# A minibinder for a zinc finger CGNR domain-containing protein

Target, a zinc finger CGNR domain-containing protein: MNLNHVFVCGNPALDFAATLRARRSTRFEMFVTPDRLNAWYLESGVVDTIVPGEEDDVEQAKAVREAIYRLVTARRLGERFDEKSLGTLNEAARRPPATPQLTPSGRRTEATPEQALSTVARYAVELLSGPDVPLMKECGNPECTRVYIDRSRGMRRQWCGMDSCGNKIKAAAYRARKKTAPHAAAH

Starting binder: SRLRERRIRVLEVRAFAEIAEEQKRVRERYKERRARGEGVSLDEQYAEADAVFKRVTAKYDRIARRLD

Here is the predicted structure of the unmutated complex.
Amino acid sequence: MNLNHVFVCGNPALDFAATLRARRSTRFEMFVTPDRLNAWYLESGVVDTIVPGEEDDVEQAKAVREAIYRLVTARRLGERFDEKSLGTLNEAARRPPATPQLTPSGRRTEATPEQALSTVARYAVELLSGPDVPLMKECGNPECTRVYIDRSRGMRRQWCGMDSCGNKIKAAAYRARKKTAPHAAAH
Amino acid sequence: SRLRERRIRVLEVRAFAEIAEEQKRVRERYKERRARGEGVSLDEQYAEADAVFKRVTAKYDRIARRLD
């Protein structure tokens, strides 16, 4: 069980959607506490500093995440956006986002958790209305359930970017080749 | 035979453990290169990870042939 946040999907909104892991099986929740949610905002780079907000919004963050996942799924499958998910996303995106400030040492973005969540919601709006929509794929490991952006040559990559997912796909191909050539070894 | 199949499966477990360990070192090297400001792509990193997979499976294929 890996409790560390990972960033392999190629877009902040998709990385956020991936924080519920193994959606078709164990449904492993990464946002188990406000500290784990805030760690995600910092590690993702959507903000540089988290300052205290007015309330714990872990449940609100999960609600927005699930709306993003449903809308991404609908967009990938060419289906209509579900009105409740669209409303949830747009409400979050309307709230004040994190805003960058320029300091002598460069850009600094300080935010409450609520501002960070709005910023993630705005990334999802841009993703779902932007040119990367045709590049969205679900990881080829059926247990993974991450959606990622495939920028590889010819869009031939079949997994999200986790070595474990890539290896699972390659191992299946390797085992299949061994069944069809019991005497020969691959070089 | 069931014994040979079991031994081959043990070799596969070892091969994939070795792959995971070597690919971890690849990830660590690319993280350090990016921290130094090198503009290396994820595709370059994935190519090295794939090379690890190929090399280690070929190594264990040679070992498995000696079980014949």
């Amino acid at each position: 069980m890996n409790l560390n946040h990972v960033f392999v999907c190629g877009n902040p909104a998709l990385d956020f959607a991936a924080t519920l892991r193994a959606r078709r099986s164990t449904r492993f929740e990464m946002f188990v506490t406000p500290d784990r949610l805030n760690a995600w905002y910092l590690e993702s780079g959507v903000v540089d500093t988290i300052v205290p907000g007015e309330e714990d919004d872990v449940e609100q963050a999960k609600a927005v995440r699930e709306a993003i996942y449903r809308l991404v799924t609908a967009r990938r499958l060419g289906e209509r956006f579900d009105e409740k998910s669209l409303g949830t996303l747009n409400e979050a995106a309307r709230r004040p986002p994190a805003t960058p400030q320029l300091t002598p040492s460069g850009r600094r973005t300080e935010a409450t958790p609520e501002q960070a969540l709005s910023t993630v919601a705005r990334y999802a709006v841009e993703l779902l209305s932007g040119p990367d929509v045709p590049l969205m794929k679900e990881c080829g490991n059926p247990e993974c359930t991450r959606v990622y952006i495939d920028r590889s040559r010819g869009m031939r990559r079949q997994w999200c970017g986790m070595d474990s997912c890539g290896n699972k796909i390659k191992a299946a191909a390797y085992r299949a080749r061994k069944k069809t050539a019991p005497h020969a070894a691959a070089h | 035979s069931r014994l040979r199949e079991r031994r081959i499966r043990v070799l596969e477990v070892r091969a994939f453990a070795e792959i995971a360990e070597e690919q971890k070192r690849v990830r660590e090297r690319y993280k350090e290169r990016r921290a130094r400001g090198e503009g290396v792509s994820l595709d370059e990193q994935y190519a090295e990870a794939d090379a690890v997979f190929k090399r280690v499976t070929a190594k264990y294929d040679r070992i498995a042939r000696r079980l014949d």

All structures and binding outcomes here are computed predictions, not measurements.

## The target's Arg151 loop and Ala171 helix

Is the binder variant p.Asp43Arg worth synthesizing for tighter binding? No, it is predicted to bind worse than the start. Asp43, on the binder's second helix, grazes the target's loop residues Arg151 and Ser152. With arginine there, the binder cannot be placed reliably, perhaps because a long, positive side chain is repelled by this arginine-rich loop.

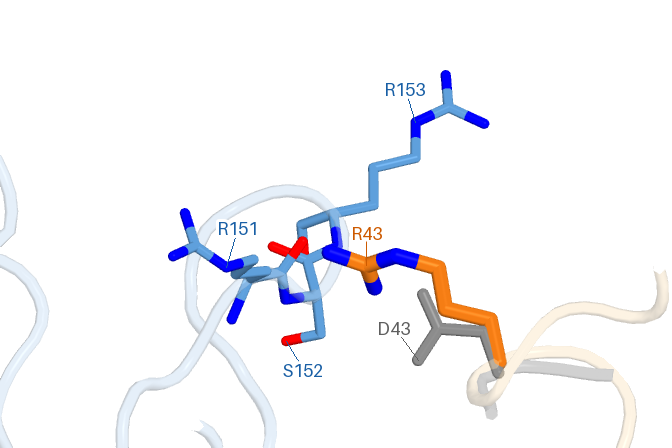
The p.Asp43Arg substitution is laid onto the earlier pose, with the old side chain gray, the new one orange and target Arg151, Ser152 and Arg153 blue. Each close-up shows one of several predicted models, with close polar atoms joined by dashes; the description keeps to bonds found in a majority of the models.

Consider p.Phe16Gly. Does it raise, lower or preserve binding? It lowers predicted binding, so the starting design stays. Phe16, on the binder's first helix, rests against Ala171, Tyr174 and Arg175 of a target helix. The variant has no dependable pose, plausibly because glycine both removes the ring and loosens the binder's helix.

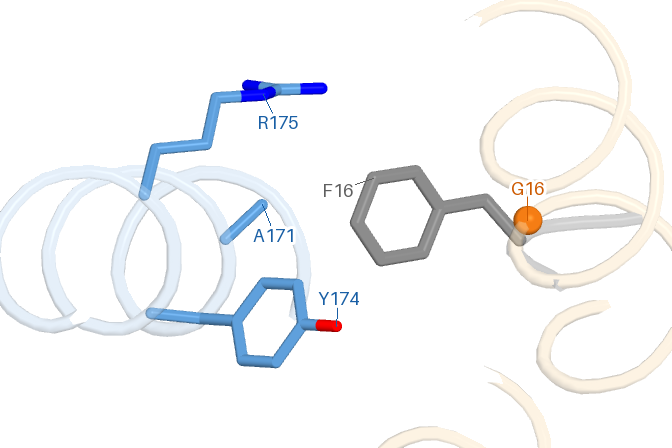
Here p.Phe16Gly is overlaid on the earlier pose beside target Ala171, Tyr174 and Arg175.

Should the combination of p.Phe16Tyr, p.Phe53Trp and p.Arg65Met be avoided? No, it boosts modelled binding and becomes the best design so far. On the binder's second helix, Trp53 keeps phenylalanine's contacts with target Asn167 and Lys170, and its larger ring also reaches Ala171. Binder Tyr16 retains only target Ala171, while position 65 makes no lasting contact before or after.

Elsewhere, binder Asp43 and Tyr46 gain hydrogen bonds to the target backbone at Arg151 and Gln158, respectively. This round alone cannot divide the credit among the three substitutions.

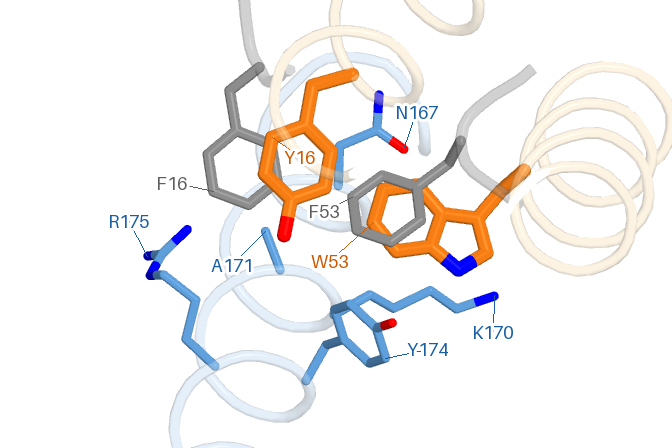
The p.Phe53Trp and p.Phe16Tyr substitutions appear with target Asn167, Lys170, Ala171, Tyr174 and Arg175.

Is a variant with p.Ile8Val, p.Tyr16Ala and p.Asp61Leu worth making? No, it is predicted to bind far worse than the best design so far. Beforehand, binder Ile8 brushes target Lys178, binder Tyr16 covers target Ala171, and binder Asp61 hydrogen-bonds to target Tyr174. Afterward the pose is uncertain. Losing a ring and a polar link together may leave too little grip on the target helix.

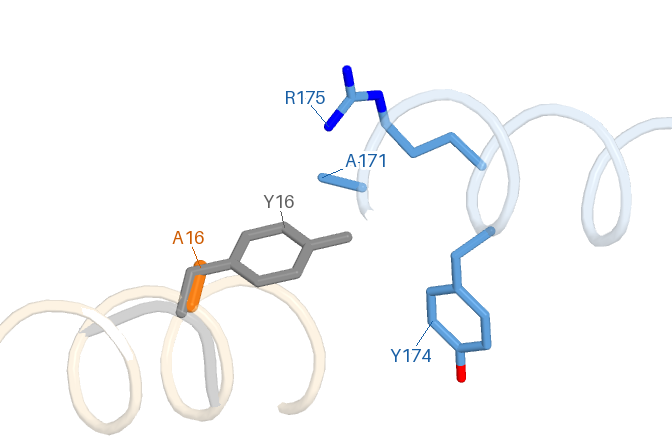
The p.Tyr16Ala substitution is superimposed on the earlier pose near target Ala171, Tyr174 and Arg175.

What do p.Ile8Leu, p.Tyr16Phe and p.Trp53Lys together do to binding? They lower it sharply in the prediction, leaving no trustworthy pose. Binder Ile8 is peripheral, and phenylalanine already fits position 16 in the starting design, so suspicion falls on Lys53, although it is not tested alone. It replaces a broad ring with a flexible, positive chain beside the target's own Lys170.

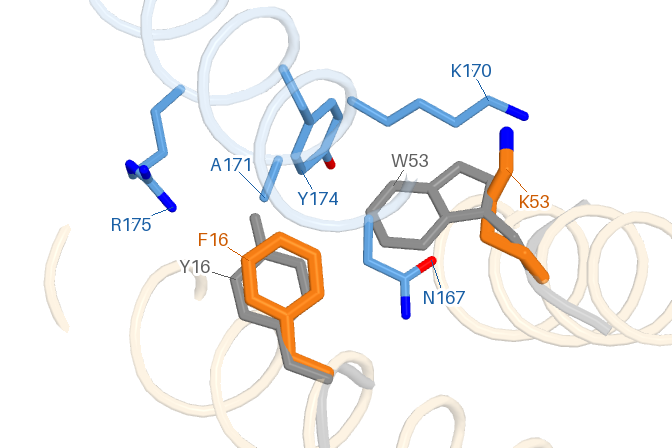
Both p.Tyr16Phe and p.Trp53Lys are laid onto the earlier pose with target Asn167, Lys170, Ala171, Tyr174 and Arg175.

## From the target's Met162 loop to Lys178

Should p.Arg4Phe with p.Gln23His be avoided? Yes, computed binding drops steeply. On the binder's first helix, Arg4 lies against target His183, while Gln23 touches target Asp163 and hydrogen-bonds to target Asn167. The variant cannot be positioned with confidence. A rigid histidine ring may miss the bond that glutamine makes, but either substitution could be responsible.

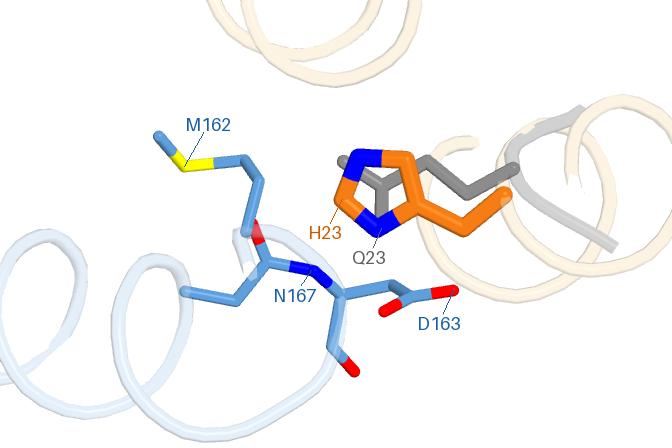
Here p.Gln23His is overlaid on the earlier pose near target Met162, Asp163 and Asn167.

Is p.Tyr16Phe alone worth synthesizing? Yes, it is expected to bind more tightly, and it is carried forward. Binder Tyr16 touches only target Ala171, whereas Phe16 also regains target Tyr174 and Arg175. The two differ by a hydroxyl, which suggests that this patch prefers a nonpolar ring tip. With position 16 restored, the advantage over the start belongs to Trp53 and Met65 as a pair.

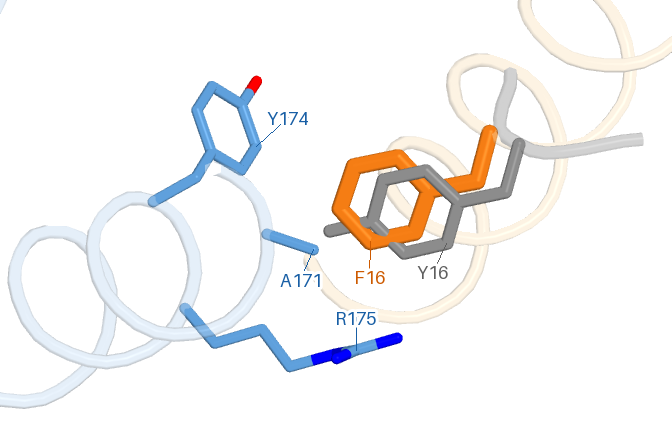
The p.Tyr16Phe substitution is shown with target Ala171, Tyr174 and Arg175.

Consider p.Ala49Val. Is binding raised, lowered or preserved? It is predicted to be much lower. Both side chains, on the binder's second helix, touch target Met162, but binder Arg27 loses its packing against target Asp163. Branched valine may crowd a close fit and suits helices less well, though the contacts do not fully explain so large a drop.

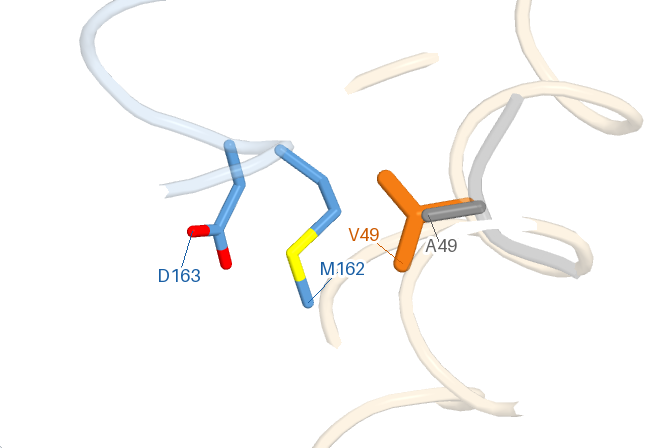
The p.Ala49Val substitution sits beside target Met162 and Asp163.

Should the pair p.Asp61Tyr and p.Met65Leu be avoided? Yes, modelled binding falls a long way, and no reliable pose emerges. In the best design so far, binder Asp61 touches and hydrogen-bonds to target Tyr174 and forms a salt bridge with target Lys178. Binder Met65 has no steady partner, so exchanging the small acid for a bulky, neutral ring is the likelier cause.

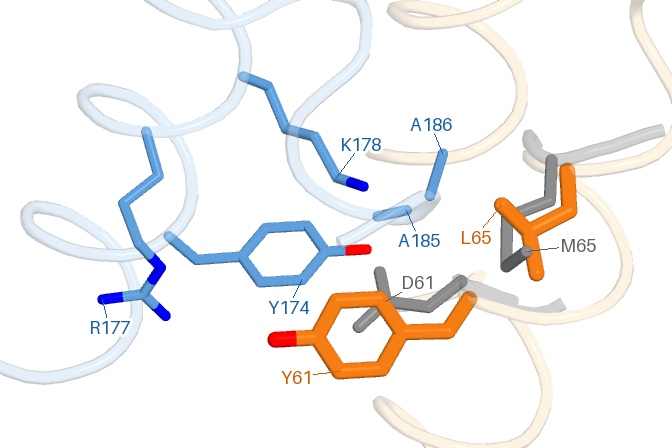
Both p.Asp61Tyr and p.Met65Leu are superimposed on the earlier pose with target Tyr174, Arg177, Lys178, Ala185 and Ala186.

## The target loop around Arg157

Is p.Asp43Ser worth making for tighter binding? No, predicted binding is far weaker. Binder Asp43 now nestles against target Arg151 and Ser152, hydrogen-bonds to their backbone and forms a salt bridge with target Arg157, despite the like charge of target Asp150 nearby. Short, neutral serine probably cannot sustain that network, and the variant's placement is uncertain.

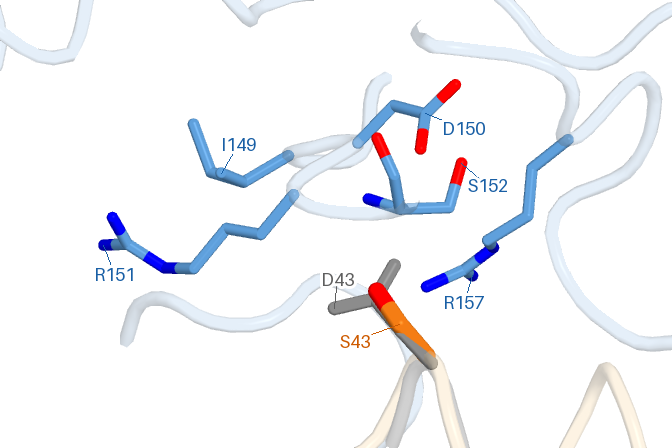
Here p.Asp43Ser is laid onto the earlier pose among target Asp150, Arg151, Ser152 and Arg157.

Take p.Phe16Ala with p.Tyr46Trp. Does binding rise, fall or hold? It is computed to fall heavily, with no convincing pose. Alanine removes the binder's ring from the target helix. Binder Tyr46 lies along target Arg157, Trp159, Gly161 and Met162 and hydrogen-bonds to the backbone of Gln158 and Trp159. Tryptophan is bulkier and lacks the hydroxyl, so both sites may suffer.

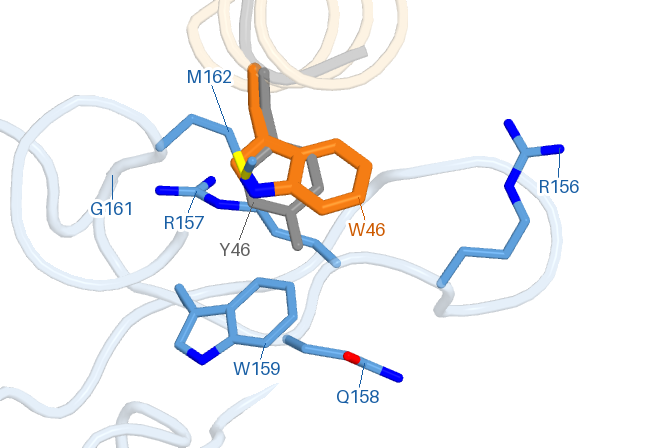
The p.Tyr46Trp substitution appears with target Arg157, Gln158, Trp159, Gly161 and Met162.

Should p.Asp43Arg, p.Lys54Met and p.Thr57Met together be avoided? Yes, predicted binding drops greatly, and the binder adopts a different pose. Its Arg43 keeps none of aspartate's loop contacts, and its Met57 loses threonine's contact with target Tyr174. Binder position 54 goes from skimming target Lys170 to skimming target Arg151. The result fits the earlier preference for aspartate at 43 without isolating it.

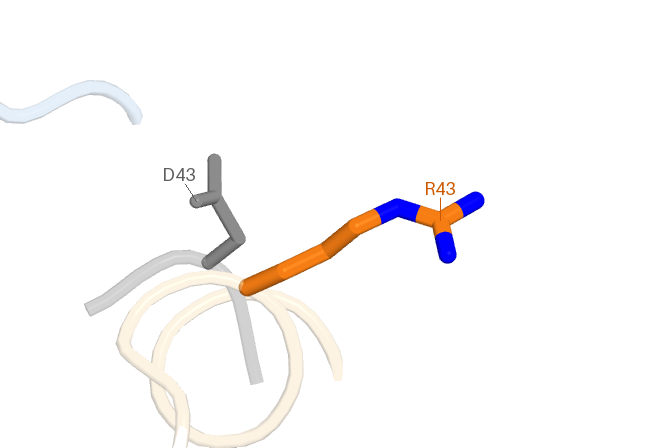
The p.Asp43Arg substitution is shown with the old binder laid onto the new pose and no target residue near enough to draw.

## Around the target's Lys170

Is p.Asp50Glu worth synthesizing? Yes, it is predicted to bind better and becomes the best design so far. Binder Asp50 touches target Met162 and forms a salt bridge with target Lys170. Glu50 keeps the former contact but loses the bridge, while binder Trp53 gains contact with Met162. The longer side chain may improve packing around the methionine enough to compensate.

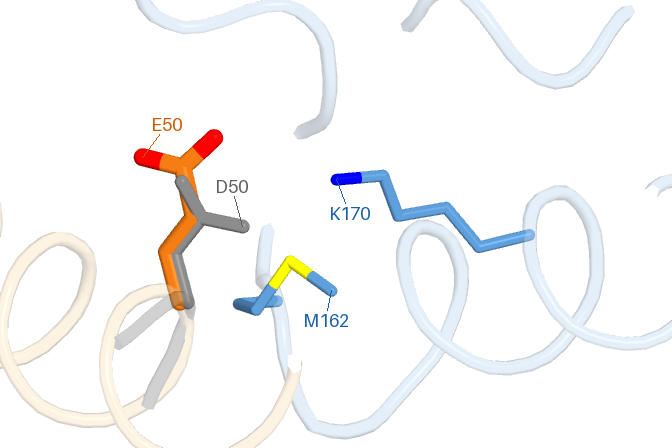
The p.Asp50Glu substitution is drawn with target Met162 and Lys170.

Consider p.Lys54Asp with p.Met65Ala. Do they raise, lower or preserve binding? They raise modelled binding, and both are kept. Binder Lys54 only grazes target Lys170, and neither new residue contacts the target steadily. However, binder Glu50 now forms a salt bridge with Lys170, and binder Trp53 hydrogen-bonds to target Asn167.

In exchange, binder Gln23 and Trp53 lose packing against target Asp163 and Met162, respectively, and binder Asp61 loses its hydrogen bond to target Tyr174. Removing a nearby positive charge may free Lys170 to pair with Glu50, but this round does not separate the substitutions.

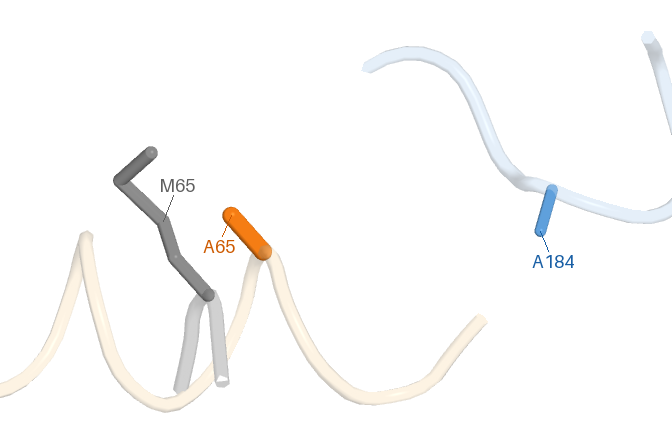
The p.Met65Ala substitution is shown near target Ala184.

Should p.Glu50Val with p.Asp61Tyr be avoided? Yes, expected binding is much weaker, and the pose shifts. Binder Val50 keeps target Met162 but loses Lys170, while binder Tyr61 gives up aspartate's salt bridges to target Arg177 and Lys178. Binder Tyr46 and Trp53 also lose hydrogen bonds. Removing both acids probably deprives this positively charged target helix of its partners.

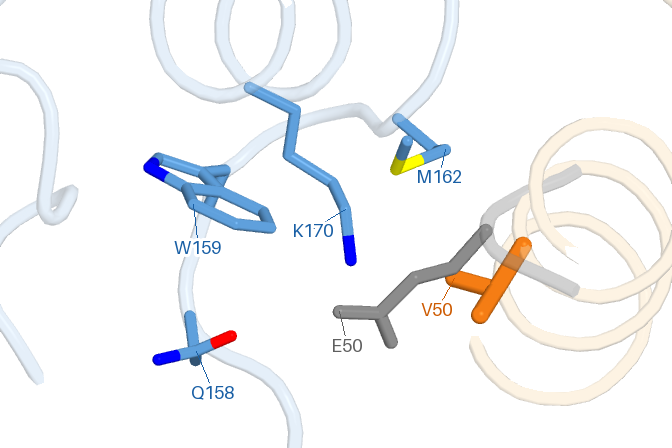
The p.Glu50Val substitution appears with target Gln158, Trp159, Met162 and Lys170.

Is p.Glu50Gln worth making for tighter binding? No, it is predicted to bind worse. Binder Gln50 still touches target Met162, but target Lys170 pairs with binder Asp54 instead. Some packing returns elsewhere, yet binder Glu12 loses its salt bridge to target Arg175, and binder Trp53 its hydrogen bond to target Asn167. Glutamine is about glutamate's size, so charge appears to matter as well as length.

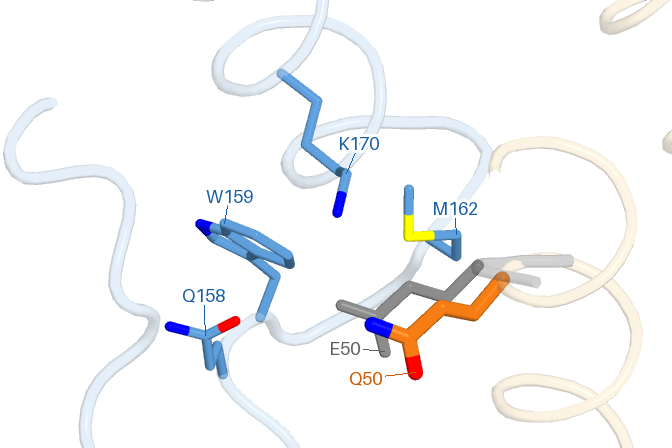
The p.Glu50Gln substitution is drawn beside target Gln158, Trp159, Met162 and Lys170.

## The whole interface

The best design overall carries p.Asp50Glu, p.Phe53Trp, p.Lys54Asp and p.Arg65Ala. It has a confidently modelled interface and is predicted to bind far better than the start.

Its sequence is: SRLRERRIRVLEVRAFAEIAEEQKRVRERYKERRARGEGVSLDEQYAEAEAVWDRVTAKYDRIAARLD

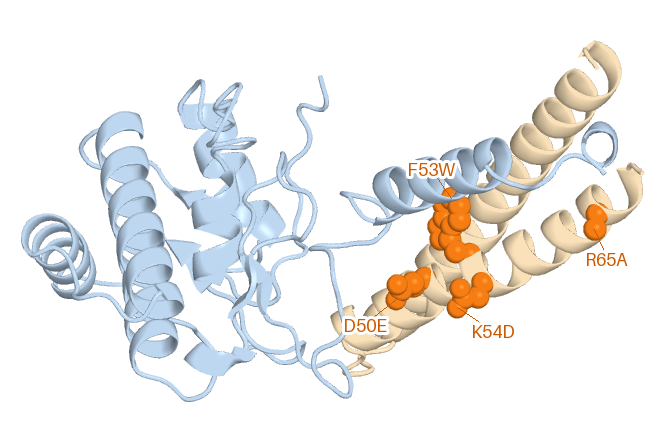
The final complex shows the target in pale blue, the binder in pale orange and side chains that differ from the start as orange spheres.

The predictions favor aromatic rings against the target helix, with phenylalanine at binder position 16 and, though never tested alone, tryptophan at 53. They also favor acids facing positive charges: binder Asp43 at target Arg157, binder Glu50 at target Lys170, and binder Asp61 at target Arg177 and Lys178. The binder's Gln23, Tyr46 and Thr57 supply hydrogen bonds or packing but are changed only in combinations, and its Glu12 and Arg27 salt bridges are untested.

The same predictions argue for keeping binder position 49 small and against stripping the ring from 16, placing positive charge at 43 or 53, or neutralizing the acids at 43, 50 and 61.